Scientist: What does the surface covered by this binder look like?

Colleague: The target is a winged helix-turn-helix transcriptional regulator, possibly just one domain of it. The covered patch runs across helices, strands and the loops beside them, and mixes charged, polar and hydrophobic side chains.

Scientist: Here is the target sequence: MKLNSTCIREQADDMQIERSQQLMAQLAPTVDYLSTSLSLIGNPVRLQILYLLHLEHKLCVCDLSDILGMTLSAVSQHLRKLKDRDFVSTERQGQTIYYLLTAAHLPLLTSIFHFFIPIVDEKNN

And here is the starting design, a 64-residue minibinder: DDSEDDLRAAIRALVAAVRLFKRNPNRGSRRILQEVHAEIEDEFGDDDDALDEAFAAIDDVERE

Co-folded model of the target and the binder:
């Protein structure tokens, strides 16, 4: 046994390592997209906003402030971050601006929203 | 700059609308607030610095 090895292992599977290196290189854009997206939406308030927009289709800043029990400033800040990364967009209807989910991230969000589905208890219906 | 003056006027309107709604919450003051917010989003919605300034300005009012 050589005591001078930097990584102590009996043998390396060079083909396994090379395949994994190539795969990670190919996946780099996907990993970047997911890591930045999850970092943004890994906030309780932003997750709640996204889910509320999924349920209600569109909401204005006052609606979200009322539902979440938060100040307009706090809600607006979260909405801005979501809009900057294209998770939400705005729609003017009359004299009110509504926020709604974009299609850009729907596959990611749909997977996450699956966890929000309430467990149905037939005894308690 | 005329655009900077427009932003300051919009911020003053927003602060006033927030203060009005906090002190007298009703359908009228809520509608005014929604309208002023919509005007700011229409005019400055793609200007991150303007929006940051506007919502920072009402933060102190909302914490009163």
């Amino acid at each position: 046994m050589k005591l001078n090895s930097t990584c102590i292992r009996e043998q390396a599977d060079d083909m396994q390592i090379e395949r994994s290196q190539q795969l990670m290189a190919q996946l780099a854009p996907t990993v970047d997209y997911l890591s930045t997206s999850l970092s943004l939406i890994g906030n309780p308030v932003r997750l709640q906003i996204l889910y509320l927009l999924h349920l209600e289709h569109k909401l204005c800043v006052c609606d979200l402030s009322d539902i979440l029990g938060m100040t307009l400033s706090a809600v607006s800040q979260h909405l801005r971050k979501l809009k900057d990364r294209d998770f939400v967009s705005t729609e003017r209807q009359g004299q009110t601006i509504y926020y709604l989910l974009t299609a850009a991230h729907l596959p990611l969000l749909t997977s996450i929203f699956h966890f929000f589905i309430p467990i149905v208890d037939e005894k308690n219906n | 700059d005329d655009s900077e003056d427009d932003l300051r006027a919009a911020i003053r309107a927003l602060v006033a609308a927030v203060r009005l709604f906090k002190r007298n919450p009703n359908r009228g003051s809520r509608r005014i607030l929604q309208e002023v917010h919509a005007e700011i989003e229409d005019e400055f919605g793609d200007d991150d610095d303007a929006l940051d300034e506007a919502f920072a300005a009402i933060d102190d009012v909302e914490r009163e």

What do we know about how they meet?

Colleague: Every structure and outcome here comes from prediction rather than measurement. For the starting design, the predictions do not settle on a reliable placement against the target.

Scientist: What happens with the binder edits Q34S, D48K and I58V together?

Colleague: That design scores below the start. It shortens a polar side chain in helix 2, and in helix 3 it reverses a charge and trims a hydrophobic side chain. Neither design docks convincingly, so contacts cannot explain the drop, and no single edit can be blamed.

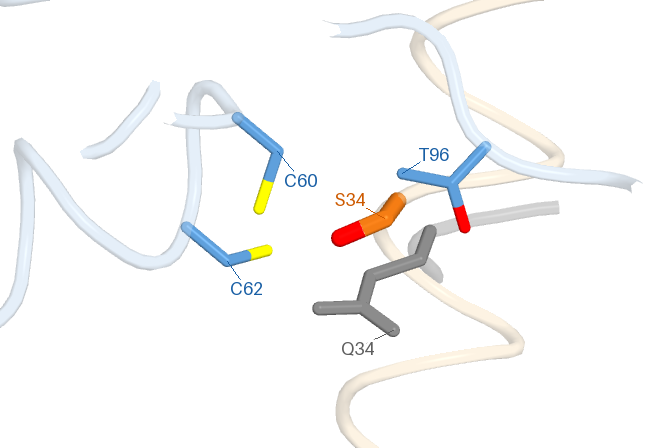
Q34S near target C60, C62 and T96, with the old side chain gray, the new one orange and target residues blue. Throughout, dashed lines are the polar contacts of just the one model drawn; only those that persist from model to model count as bonds in the text.

Scientist: And L51Y, in helix 3?

Colleague: It scores about level with the start. The tyrosine rests against target S76 and R80 and hydrogen bonds to the S76 backbone. Those plausible contacts bring no clear advantage, so the leucine stays.

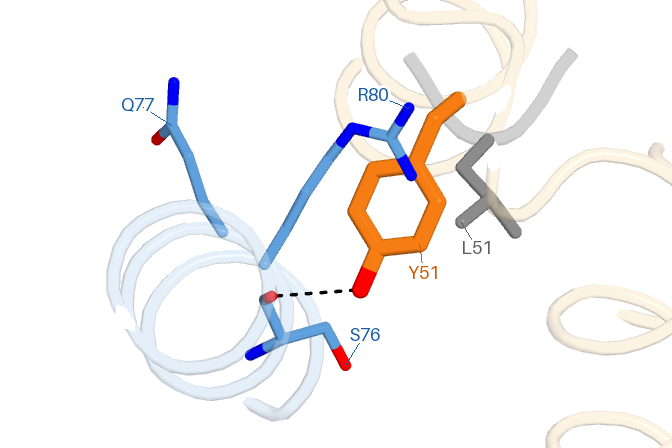
L51Y with target S76, Q77 and R80.

Scientist: What about I58Y, further along that helix?

Colleague: This one scores below the start, which remains the best design so far. A branched aliphatic side chain becomes a larger aromatic one, but the binder's placement is uncertain with either, leaving the cause open.

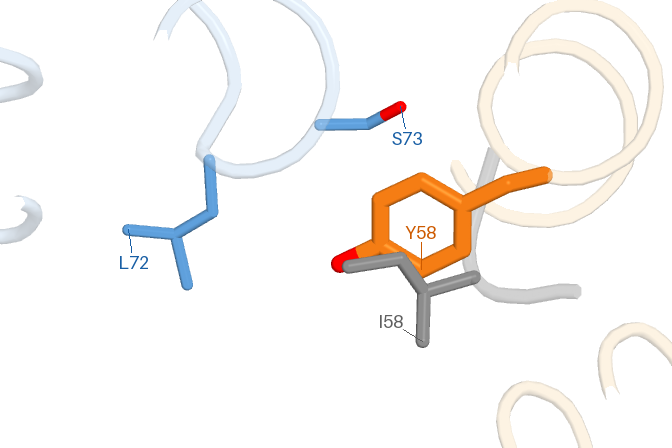
I58Y with target L72 and S73.

Scientist: How does H37Y, in helix 2, fare?

Colleague: It scores far above the start and becomes the best design so far. The binder now has a well-defined placement, with Y37 lying against target V61 and S76 and hydrogen bonding to S76. Tyrosine probably suits this spot because its ring can cover the hydrophobic valine while its hydroxyl reaches further than histidine can toward a polar partner.

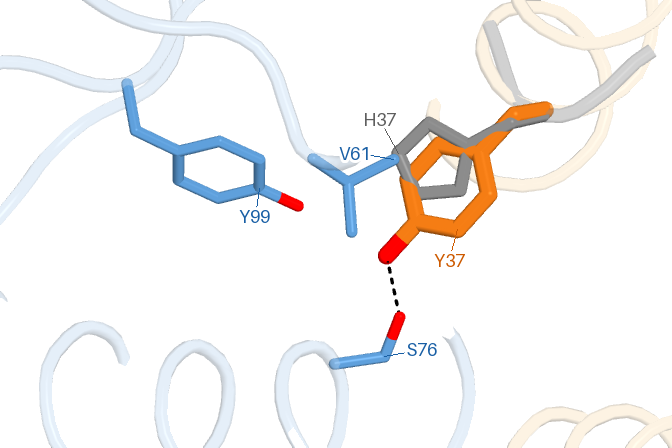
H37Y with target V61, S76 and Y99.

Scientist: Suppose that position then takes Y37V.

Colleague: The design scores far below the tyrosine version. The ring's contacts with target V61 and S76 go, along with the hydrogen bond, and the docking becomes uncertain again. A small hydrophobic side chain is apparently not enough here, and Y37 is kept.

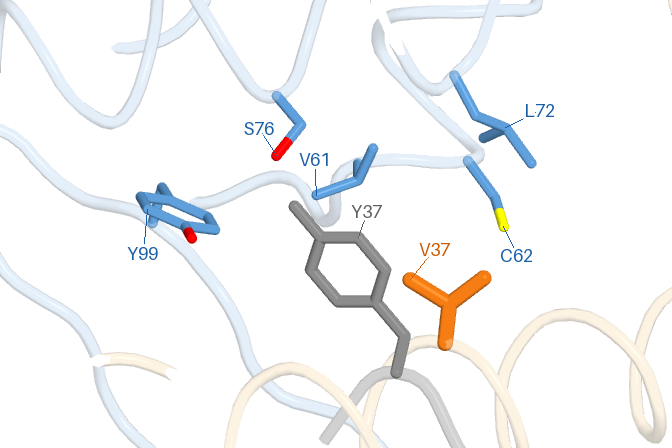
Y37V with target V61, C62, L72, S76 and Y99.

Scientist: What does G45R do, in the loop between helices 2 and 3?

Colleague: It scores far below the best design so far. Glycine only grazes target K83, whereas arginine brings a positive charge close to that lysine, and binder E41 loses its salt bridge to it. New contacts from binder Y37 to target Y99, and from binder D48 and F55 to target R80, do not compensate. Repulsion is a likely cause, though losing glycine's flexibility could also matter.

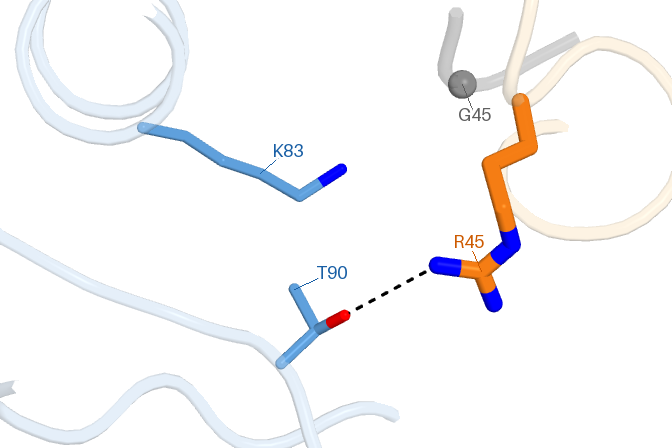
G45R with target K83 and T90.

Scientist: And E62F, near the end of helix 3?

Colleague: That scores far below the best design so far. The glutamate lies against target T71 and L72 and hydrogen bonds to the backbone of L72 and S73. A phenylalanine side chain cannot make those bonds, which may be why the binder no longer finds a dependable position.

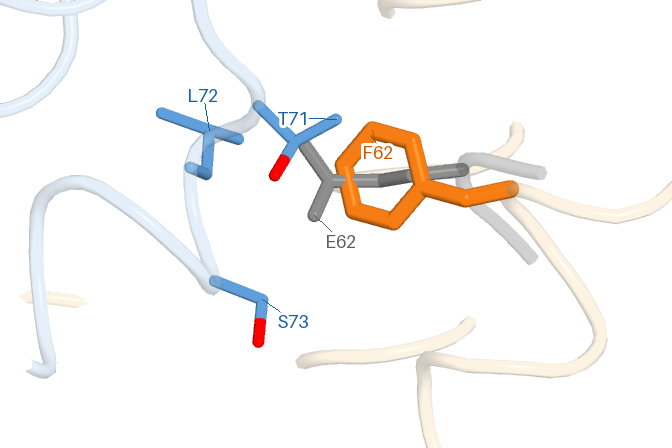
E62F, laid onto the earlier design's pose, with target T71, L72 and S73.

Scientist: What comes of D52Y, earlier in helix 3?

Colleague: It scores about the same as the best design so far and is not carried forward. The aspartate's salt bridge to target R80 disappears, and tyrosine finds no lasting partner. Meanwhile binder D48 trades a backbone hydrogen bond to R80 for a salt bridge, so a neighbouring acid may be covering the loss.

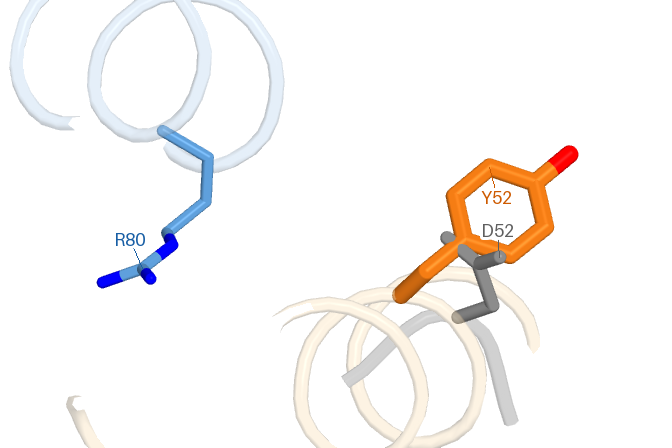
D52Y with target R80.

Scientist: How about F55I, in the middle of that helix?

Colleague: It scores above the best design so far, so I55 joins Y37. Phenylalanine contacts target S76 and Q77, with a backbone hydrogen bond to S73. Isoleucine nestles against S73, S76, Q77 and R80. Elsewhere, binder E41 meets target T90, binder G45 gains a backbone hydrogen bond to target K83, and binder D48 forms a salt bridge with target R80. Binder L33 loses touch with target L72, and E41 loses its hydrogen bond to target Y99. The smaller side chain may let the binder seat itself better overall.

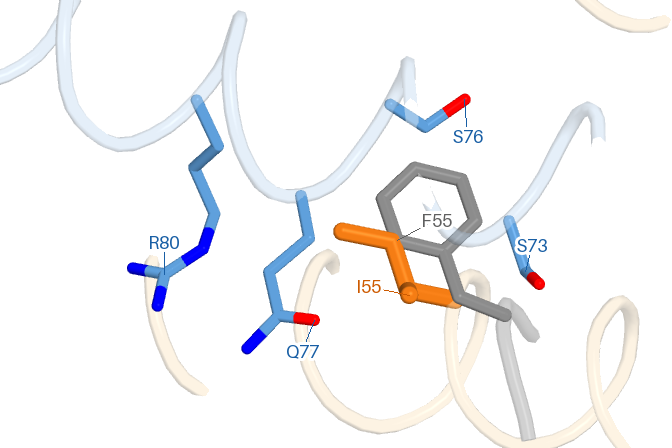
F55I with target S73, S76, Q77 and R80.

Scientist: What is the result of E62S on that design?

Colleague: It scores far below the glutamate version, and the placement becomes unreliable. Here E62 hydrogen bonds to the side chain of target S73 as well as the backbone of L72 and S73. Serine is polar, but probably too short to do the same. Taken with the phenylalanine result, this suggests the position needs both reach and a good hydrogen bond acceptor.

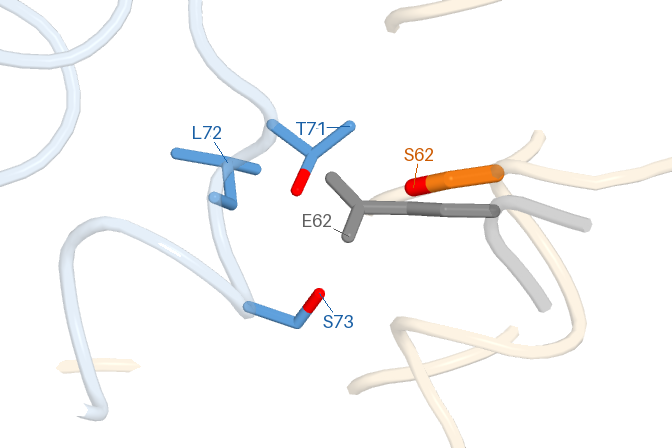
E62S with target T71, L72 and S73.

Scientist: What about R30F, R31D and Y37H together, all in helix 2?

Colleague: The combination scores far below the best design so far and has no settled docking. It removes R30, which lies against target C62 and forms salt bridges with D63 and D66. It also removes the tyrosine contacting target V61, S76 and Y99, while binder R31 only brushes target Q95. The earlier results at position 37 make Y37H a likely contributor, but the three effects cannot be separated.

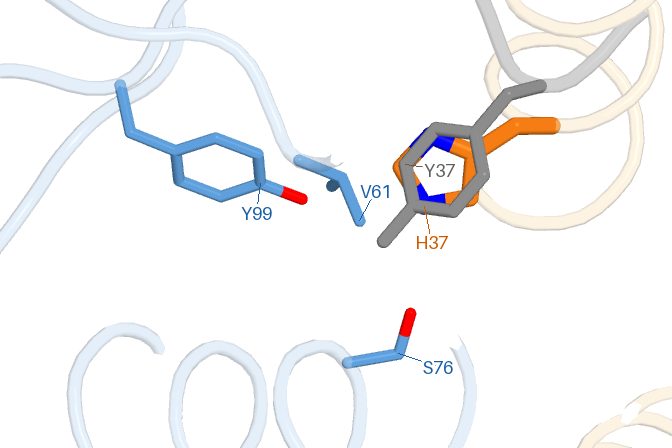
Y37H with target V61, S76 and Y99.

Scientist: And E39D, also in helix 2?

Colleague: This design scores above the best design so far and takes its place. Glutamate makes only glancing contact with target R92, while aspartate forms a salt bridge with it. The charge is unchanged, so the shorter side chain presumably puts its polar end in a better position for the arginine.

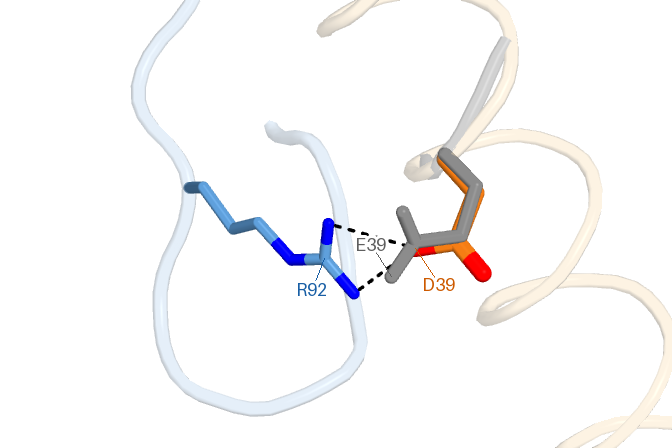
E39D with target R92.

Scientist: What does E35S do, one helical turn earlier?

Colleague: It scores roughly even with the best design so far and is not adopted. Serine loses the glutamate's packing against target Q95 but keeps the hydrogen bond between the two backbones. That bond requires no particular side chain, which may explain the tolerance.

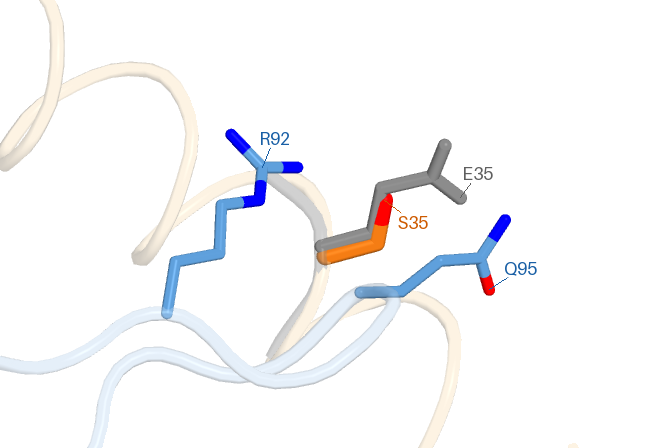
E35S with target R92 and Q95.

Scientist: And E35S combined with D42E and I58M?

Colleague: Together they score above the best design so far, and all three are carried forward. S35 keeps the backbone bond to target Q95 and here also packs against it. At the end of helix 2, E42 preserves the aspartate's salt bridge to target R92. In helix 3, M58 touches target S73, where isoleucine touches both L72 and S73.

Elsewhere, binder L33 regains target L72, binder Y37 hydrogen bonds to target Y99, and binder D48 leans on target R80, while binder D59 stops packing against target S73. Since E35S alone changes little, the gain probably involves D42E, I58M or the combination, but neither of those edits is isolated.

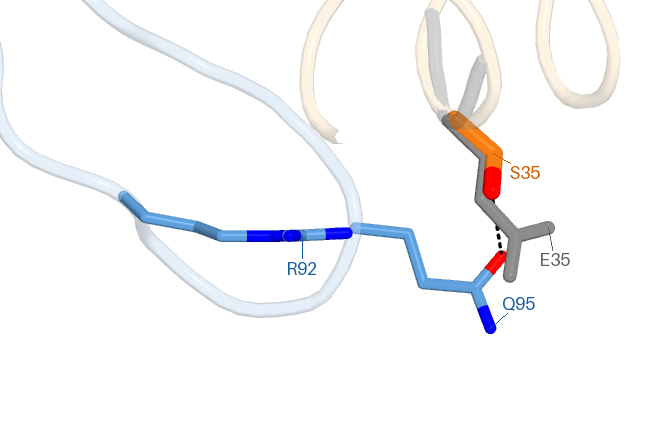
E35S in the combined design, with target R92 and Q95.

Scientist: How do D1S, R31E and S35A fare as a set?

Colleague: They score on a par with the best design so far, which stays unchanged. Position 1, at the binder's tip, has no stable target contact either way, and R31E removes only a faint contact with target Q95. Alanine at 35 keeps both the backbone bond and the packing with Q95. Added packing of binder Q34 on target C62, and of binder E42 on target R92, makes no evident difference.

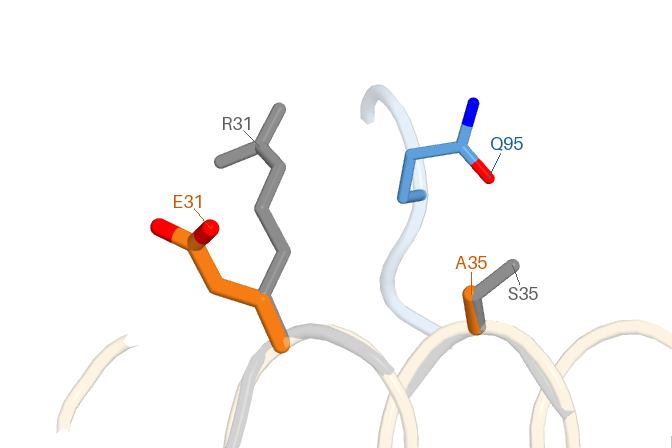
S35A and R31E with target Q95.

Scientist: What happens with D39N?

Colleague: It scores about the same as the aspartate version, so D39 stays. The salt bridge to target R92 becomes a hydrogen bond. Asparagine is neutral but similar in length to aspartate, which suggests that a well-placed polar group matters more here than the charge itself.

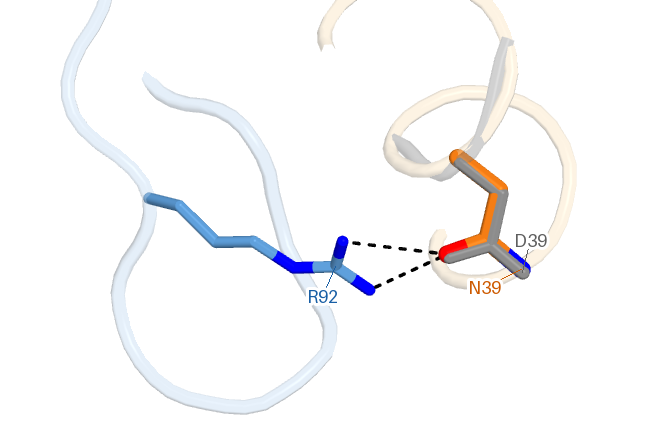
D39N with target R92.

Scientist: Which design comes out best overall?

Colleague: The one carrying E35S, H37Y, E39D, D42E, F55I and I58M. It scores far above the start, and its interface is predicted with confidence.

Its sequence is: DDSEDDLRAAIRALVAAVRLFKRNPNRGSRRILQSVYADIEEEFGDDDDALDEAIAAMDDVERE

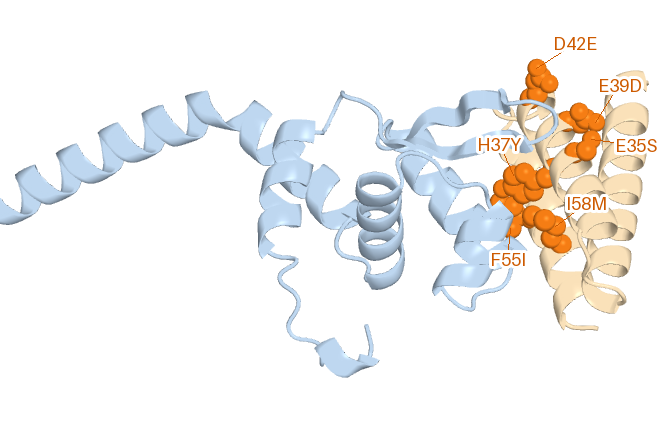
The whole final complex, with the target pale blue, the binder pale orange and side chains that differ from the start as orange spheres.

Scientist: So what does this target want from a binder?

Colleague: The predictions favor an interface carried by binder helices 2 and 3, with the clearest preferences at positions 37 and 62. Tyrosine at 37 supplies a ring against target V61 and hydrogen bonds to S76 and Y99. Glutamate at 62 reaches the backbone of target L72 and S73. At binder position 55, isoleucine is preferred to phenylalanine against target S73, S76 and Q77. At 39, a short polar side chain, aspartate or asparagine, suits target R92.

Around these, the modelled charges are largely complementary. Binder E41 pairs with target K83, binder E42 with target R92, binder D48 and D52 with target R80, and binder R30 with target D63 and D66. Not every pair is essential, since D52 can be replaced with little effect, and the others are never edited alone. Position 35 bonds through its backbone and appears to accept several side chains.

For predicted binding, avoid valine or histidine at 37, phenylalanine or serine at 62, and arginine in place of the loop glycine at 45, where its positive charge sits beside target K83.